The target is a PadR family transcriptional regulator from the Terrabacteria group: MKGLTELLKGVLEGMILQKISNGETYGYEITKYLNDLGFDEIVEGTVYTILLRVEKKGLVEVEKKKICSRPS

The starting antibody Fv, with its heavy (HC) and light (LC) chains each numbered sequentially: VH: EVQLVESGGGLVQPGRSLKLSCLASGSSIRNFVMKWIRQAPGKGLEWVASISPDGGTPYYADTVKGRFTISRDNARNTLYLQMTSLRSEDTALYYCAADDFFGPPEDSDFWGPGTVVTVSS VL: EIVLTQSPTTMAASPGEKVTLNCLASSSVRSITWYQQKSGASPKLWIYGTSNLASGVPNRFSGSGSGTSYSLAISSMEAEDVATYYCLHDFFGRPVTFGAGTKLELK

Structure prediction before any mutation:
């Protein structure tokens, strides 16, 4: 259902932001982090969409796959 | 490993339309960011358009916005560029490029050999 | 809206010479990517994240810089290094900015 999908994206967004807050990272490291937490079938397209959203919000920066927190 | 082969280039008159295709083989492109980059004869590289892995988020250079449409069909492992209202300054070699965003940064960048588009009277 | 200015436009070097290619950004960026393009070939990723060599790039290449000023250096020119080098700023696959390129020739 659409509501459950949006809830999952919200949870993943929080987990991804938590991972990035601990230092510079890359997409494959985010995928491994989520898999290690039990999200085994994470669709990389979903992670990419979340990264676009948080980068647009100014929370992170991405330059040629390197992802880091944006100071505010 | 992914191999990219562009097609659909040719000689067209100004104001006409042309559709480029890029067929991928060796692996699925469903998780790649796909791009079109062009190079006019004797000139440098110019980014044209990019599209997200799911096909839902396209981006365009200002020089082509409103005239070009990037799209993808992941089931057919194919990227497209629909070009309309073509101008002489669109004459270039058009490269298809793939970026495995979730791959290792040193080894996740793939390019085709390009297809030539010539816009001339 | 970042503009990248590469200098020089063309450079010639003898075998064994040091080579430095420059890339100036119109405003501060966190990193620069470099591509190598040989005549008749597709571009290849050469340096990413300012200073990291892509797979297969010889150790005689290096990248450096910060803020607005970046460079690609070759410690000892070789014939196989003849190519055009482009600096690039890539914001998450969105508005991608290429420099105009520096053509490196053998003297």
């Amino acid at each position: 259902m659409k509501g459950l999908t949006e809830l999952l994206k919200g949870v993943l967004e929080g987990m991804i932001l938590q991972k990035i807050s601990n230092g510079e990272t890359y997409g494959y490291e985010i995928t491994k982090y989520l898999n290690d937490l039990g999200f085994d079938e994470i669709v990389e397209g979903t992670v990419y969409t979340i990264l676009l959203r948080v980068e647009k919000k100014g929370l992170v920066e991405v330059e040629k796959k390197k992802i880091c927190s944006r100071p505010s | 490993e992914v191999q990219l082969v562009e097609s659909g280039g040719g000689l067209v008159q100004p104001g006409r339309s042309l559709k480029l295709s890029c067929l991928a083989s060796g692996s699925s492109i469903r998780n790649f960011v796909m791009k079109w980059i062009r190079q006019a004869p004797g000139k440098g590289l110019e980014w044209v358009a990019s599209i997200s892995p799911d096909g839902g988020t396209p981006y365009y250079a200002d020089t082509v916005k409103g005239r070009f449409t990037i799209s993808r069909d992941n089931a057919r492992n194919t990227l497209y560029l629909q070009m309309t209202s073509l101008r002489s300054e669109d004459t270039a070699l058009y490269y298809c490029a793939a970026d495995d965003f979730f791959g290792p940064p040193e080894d996740s960048d793939f390019w085709g050999p390009g297809t030539v588009v010539t816009v001339s009277s | 809206e970042i503009v990248l200015t590469q200098s020089p436009t063309t450079m010639a070097a003898s075998p064994g010479e040091k080579v430095t290619l420059n890339c100036l950004a119109s405003s501060s960026v966190r990193s620069i990517t470099w591509y190598q393009q040989k005549s008749g070939a597709s571009p290849k990723l050469w340096i990413y994240g300012t200073s990291n060599l892509a797979s297969g790039v010889p150790n005689r290449f290096s990248g450096s810089g910060s803020g607005t000023s970046y460079s690609l250096a070759i410690s000892s020119m070789e014939a196989e290094d003849v190519a055009t080098y482009y600096c690039l700023h890539d914001f998450f696959g969105r508005p991608v900015t290429f420099g105009a390129g520096t053509k490196l020739e053998l003297k």

All structures and binding effects described here are computed predictions, not measurements.

Q: LC D90 forms a backbone-to-backbone hydrogen bond with target K64. Is LC D90I predicted to be affinity-enhancing, affinity-reducing or neutral?

A: Affinity-reducing, so the starting design remains the parent sequence. The variant cannot be placed reliably on the target, which leaves no contacts to explain the loss.

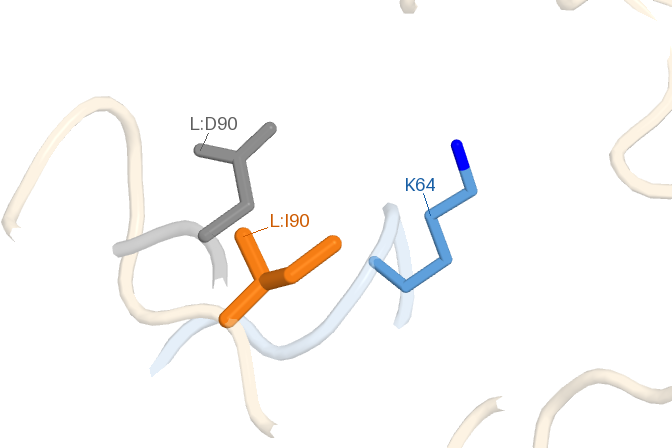
LC D90I is shown with target K64, the old side chain in gray, the new one in orange and the target in blue. Each close-up shows one of several predicted models, with close polar atoms joined by dashes; some don't hold up in repeat predictions, and the text doesn't count them.

Q: LC F91 rests against target E63. Is LC F91E modelled as a stronger or weaker binder than the parent sequence?

A: Stronger, and the change is carried forward. LC E91 makes no stable target contact. Elsewhere, HC D54 gains a hydrogen bond to target T49, while target K64 loses both an unfavorable approach to HC K35 and a salt bridge to HC D109. The benefit may be indirect, but these mixed shifts do not settle its cause.

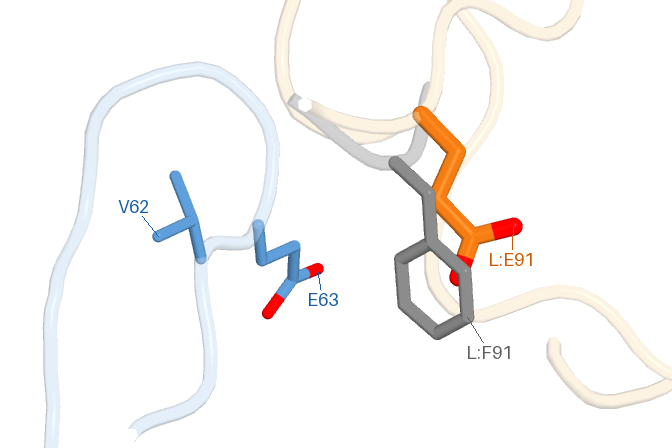
LC F91E is shown with target V62 and E63.

Q: HC P53, in CDR-H2, lies against target Y48. How does HC P53E compare with the parent sequence?

A: It is predicted to underperform by a wide margin and is dropped. The glutamate still touches Y48 but sits near target E44, and hydrogen bonds from HC N31 to E44 and HC D54 to target T49 disappear. Repulsion between the two acids is a likely cause.

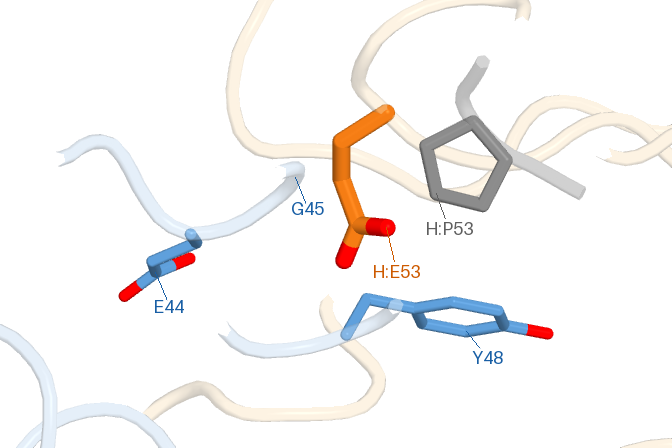
HC P53E is shown with target E44, G45 and Y48.

Q: HC D99, in CDR-H3, forms a salt bridge with target K65. Should HC D99L be classed as enhancing, reducing or preserving predicted affinity?

A: Reducing, so the aspartate stays. Leucine lies against target K64 and K65, and the backbone of HC G103 and P104 gains hydrogen bonds to K65. These contacts apparently cannot replace a negative charge beside two lysines.

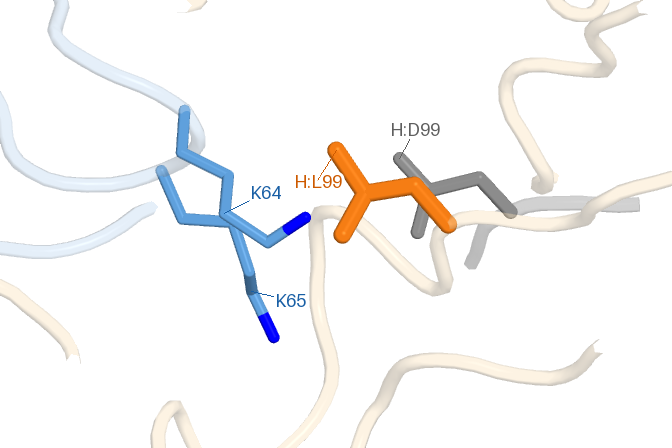
HC D99L is shown with target K64 and K65.

Q: This step returns to the proline touching target Y48. Is HC P53L expected to bind more strongly or more weakly than the parent sequence?

A: Much more strongly, and it becomes the parent sequence. Leucine also contacts Y48, while HC D99 adds a salt bridge to target K64 and HC P105 meets target Y26. A larger nonpolar side chain may fit the tyrosine ring better without bringing a negative charge near target E44. Removing proline may also let the loop adjust.

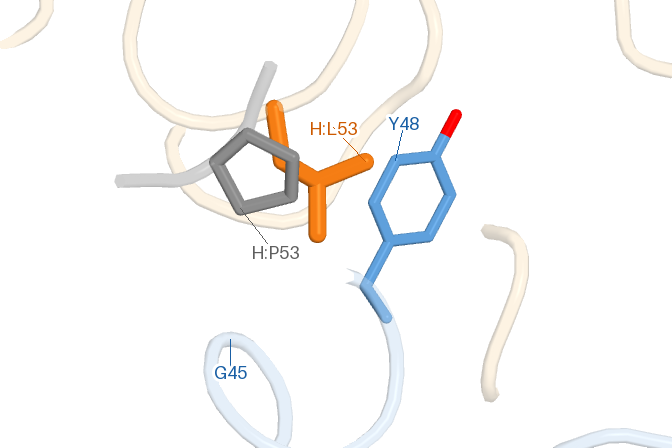
HC P53L is shown with target G45 and Y48.

Q: LC R30, in CDR-L1, forms a salt bridge with target E61, touches C68 and hydrogen-bonds to the backbone of S69. How does LC R30S affect the binder?

A: It is predicted to roughly match the parent sequence, which is retained. Serine touches and hydrogen-bonds to E61, and its backbone bonds to target K66. The new polar contacts plausibly offset those lost with arginine.

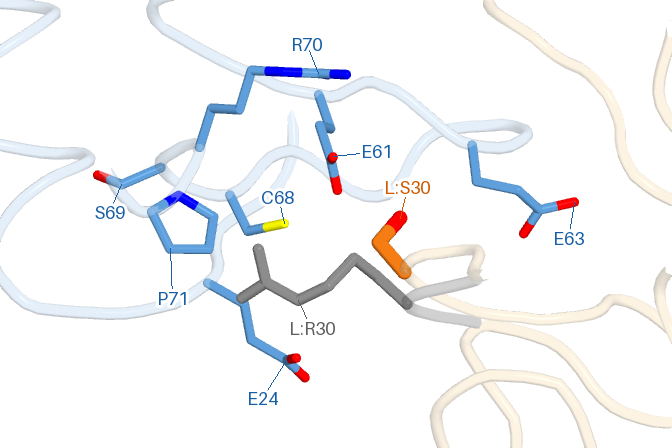
LC R30S is shown with target residues including E61, C68 and S69.

Q: LC F92, in CDR-L3, nestles among target Y48, L51, L52, E55 and V62, and pairs with V62 backbone to backbone. Does LC F92L enhance predicted affinity, reduce it or leave it alone?

A: It reduces it and is set aside. Leucine keeps the backbone bond and the packing with Y48, L52 and V62, but not with L51 or E55. This largely nonpolar patch seems to need the breadth of the aromatic ring.

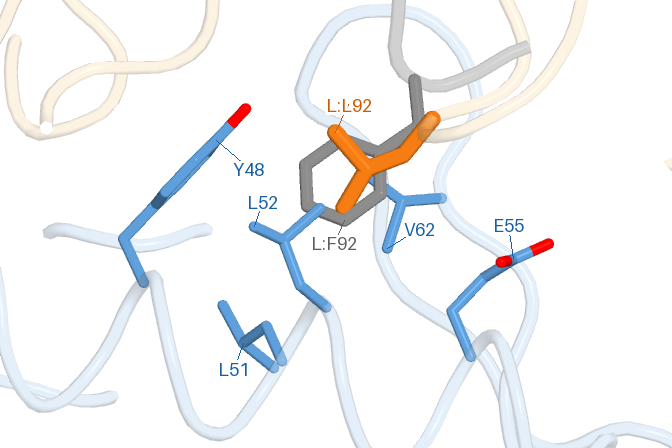
LC F92L is shown with target Y48, L51, L52, E55 and V62.

Q: HC G103, in CDR-H3, only grazes target Y28 and K65. Is HC G103E a stronger or weaker predicted binder than the parent sequence?

A: Much weaker, so glycine stays. The backbone of HC E103 bonds to K65, but HC S108 loses its backbone bond to that lysine, LC T33 loses its bond to target E63, and LC Y48 leaves target Y26. Glycine may permit a loop shape that a larger, charged residue disturbs.

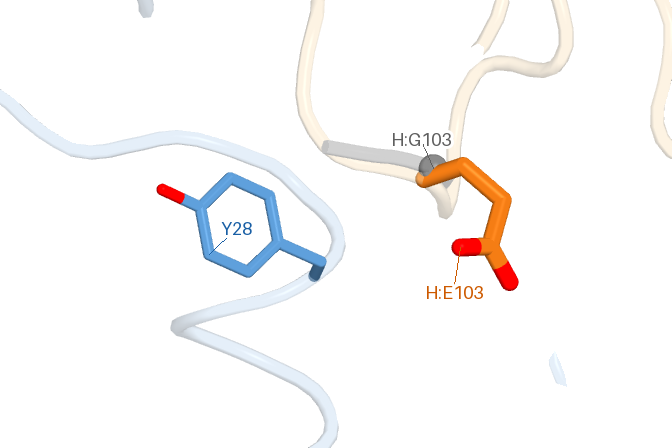
HC G103E is shown with target Y28.

Q: HC F102, in the same loop, sits against target G27, E44, V47 and Y48. How does HC F102Y measure up to the parent sequence?

A: It is predicted to fall far short and is discarded. Tyrosine hydrogen-bonds to the backbone of target G45 but keeps only E44 among the old partners. Neighboring HC F101 gains target G27 while losing V62, K65 and I67. The added hydroxyl probably fits poorly in this snug site and displaces both rings.

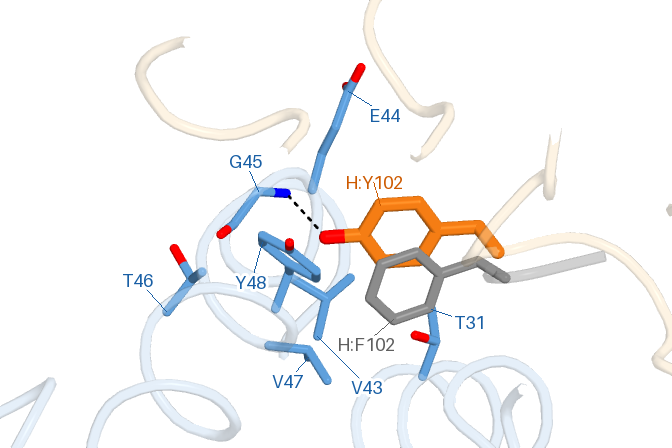
HC F102Y is shown with target residues including E44, G45, V47 and Y48.

Q: HC P104, also in CDR-H3, just brushes target Y28 and K65. Is HC P104K computed to be affinity-enhancing, affinity-reducing or neutral?

A: Affinity-enhancing, and the change joins the parent sequence. The backbone of HC K104 hydrogen-bonds to target K65, while HC S108 gives up its bonds to that residue. The new lysine forms no salt bridge with the target, so the gain may come from a better backbone arrangement.

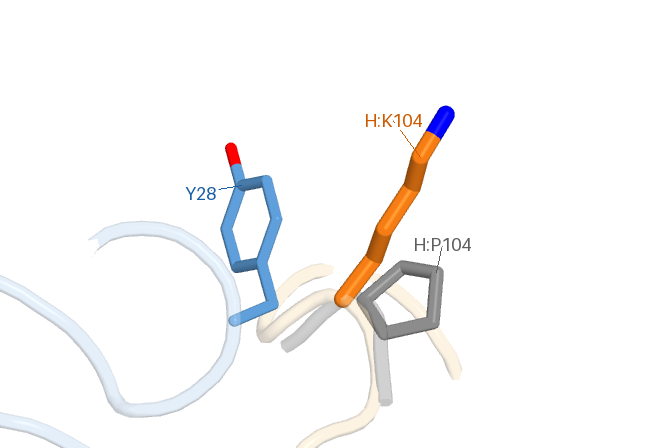
HC P104K is shown with target Y28.

Q: HC K104 now holds target K65 through its backbone. Is HC K104R expected to be a stronger or weaker binder?

A: Much weaker, and lysine is kept. Arginine leans on target Y28 and loses the bond to K65, while LC T33 loses its bond to target E63. Positive charge alone is evidently not enough, and the flat guanidinium group may draw the loop toward the tyrosine.

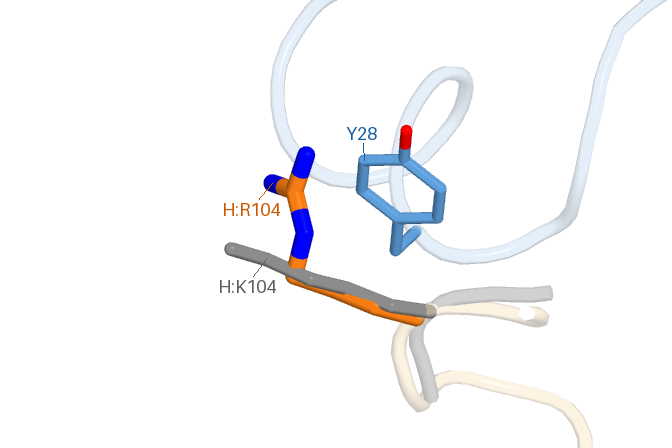
HC K104R is shown with target Y28.

Q: At this step, HC D99 forms salt bridges with both target K64 and K65. How should HC D99A be classified for predicted affinity?

A: Strongly affinity-reducing, so the parent sequence stands. No dependable bound structure emerges, and the new contacts are unknown. Loss of the charge pairing is a reasonable explanation, since leucine also does worse than aspartate here.

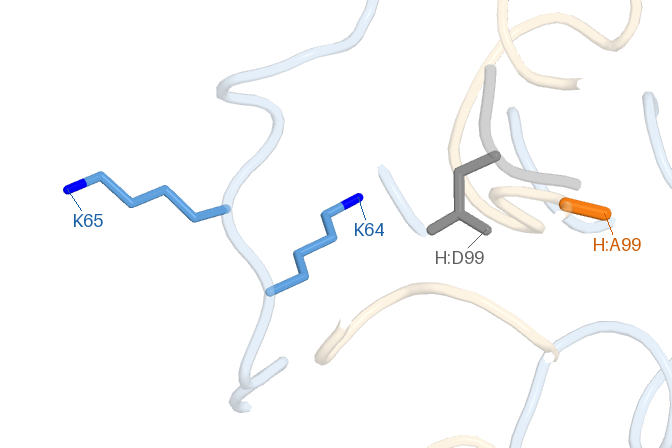
HC D99A is shown with target K64 and K65.

Q: LC S31, in CDR-L1, hydrogen-bonds to target E63. Does LC S31I strengthen or weaken modelled binding?

A: It weakens it and is not kept. Isoleucine touches target E63 and K66 but bonds to E63 only through its backbone. The bonds from LC T33 to E63 and HC K104 to target K65 also disappear. A small hydroxyl probably suits this charged surface better than a branched hydrocarbon.

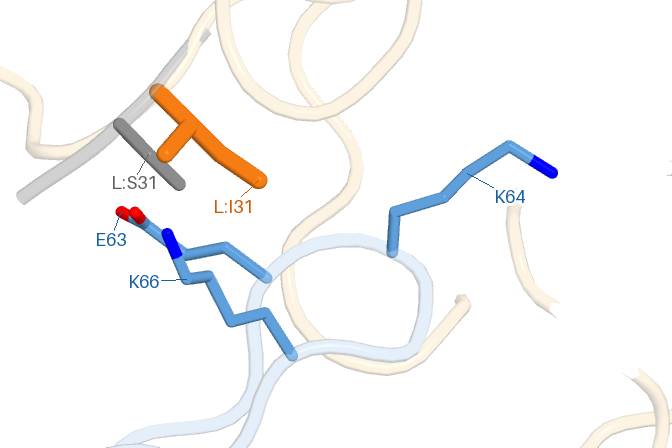
LC S31I is shown with target E63, K64 and K66.

Q: LC N52, in CDR-L2, makes only glancing contact with target Y26. How does LC N52K compare with the parent sequence?

A: It is predicted to perform about equally and is not adopted. Lysine forms a salt bridge with target E24. At the edge of the interface, that pairing may only repay the cost of shedding water and ordering a flexible side chain.

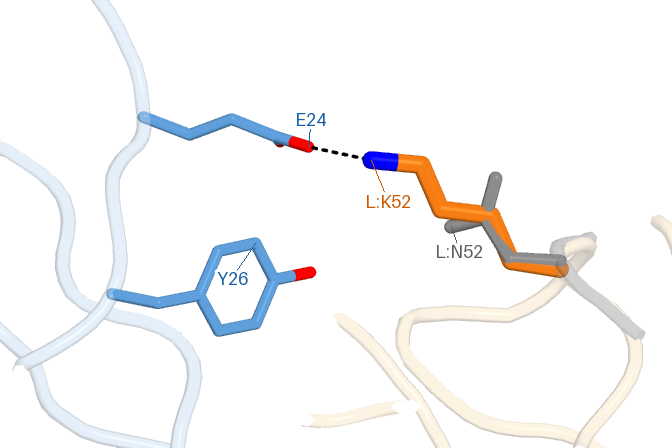
LC N52K is shown with target E24 and Y26.

Q: HC L53 lies against target Y48. Is the reversion HC L53P a stronger or weaker predicted binder than the parent sequence?

A: Weaker, so leucine remains. Proline still touches target Y48, but the binder's own LC Y48 loses contact with target Y26. The result agrees with the earlier step and suggests that leucine offers a better fit or a more adaptable loop.

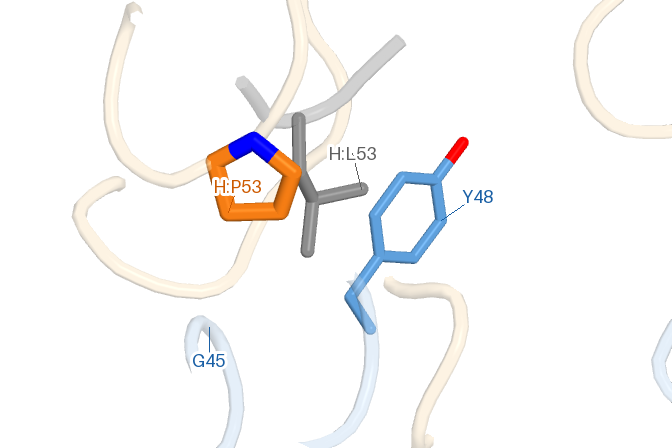
HC L53P is shown with target G45 and Y48.

The best design carries LC F91E, HC P53L and HC P104K, has a confidently modelled interface and is predicted to bind far better than the start: VH: EVQLVESGGGLVQPGRSLKLSCLASGSSIRNFVMKWIRQAPGKGLEWVASISLDGGTPYYADTVKGRFTISRDNARNTLYLQMTSLRSEDTALYYCAADDFFGKPEDSDFWGPGTVVTVSS VL: EIVLTQSPTTMAASPGEKVTLNCLASSSVRSITWYQQKSGASPKLWIYGTSNLASGVPNRFSGSGSGTSYSLAISSMEAEDVATYYCLHDEFGRPVTFGAGTKLELK

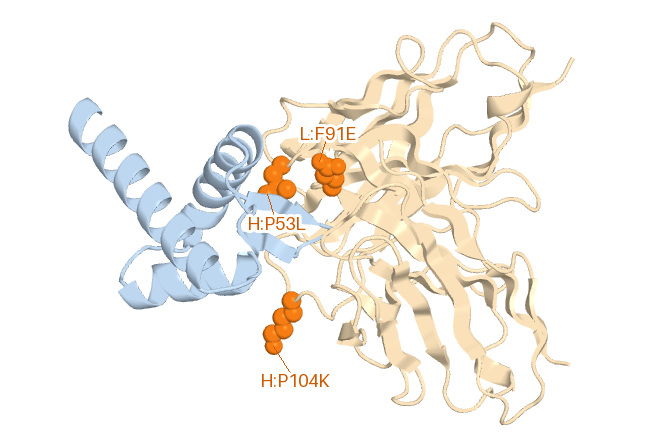
The whole final complex is shown with the target in pale blue, the binder in pale orange and the side chains that differ from the start as orange spheres.

Against this target, the predictions favor nonpolar packing around the helix bearing Y48, with leucine at HC 53 and phenylalanine at HC 102 and LC 92. HC F101 also makes broad contact there, though no step tests it. Along target E63 to K65 they favor polar partners: aspartate at HC 99 for the lysines, serine at LC 31 for the glutamate, and aspartate at LC 90, whose backbone pairs with K64. They also prefer glycine at HC 103 and lysine at HC 104, possibly for loop shape, and glutamate over phenylalanine at LC 91 for reasons that remain unclear.

The predictions disfavor an acid at HC 53 near target E44, a hydroxyl on the HC 102 ring, a smaller side chain at LC 92, glutamate at HC 103, arginine at HC 104, and nonpolar replacements at HC 99, LC 31 or LC 90. LC 30 and LC 52 tolerate the changes tried, which suggests that a salt bridge at the rim matters less than preserving the central contacts.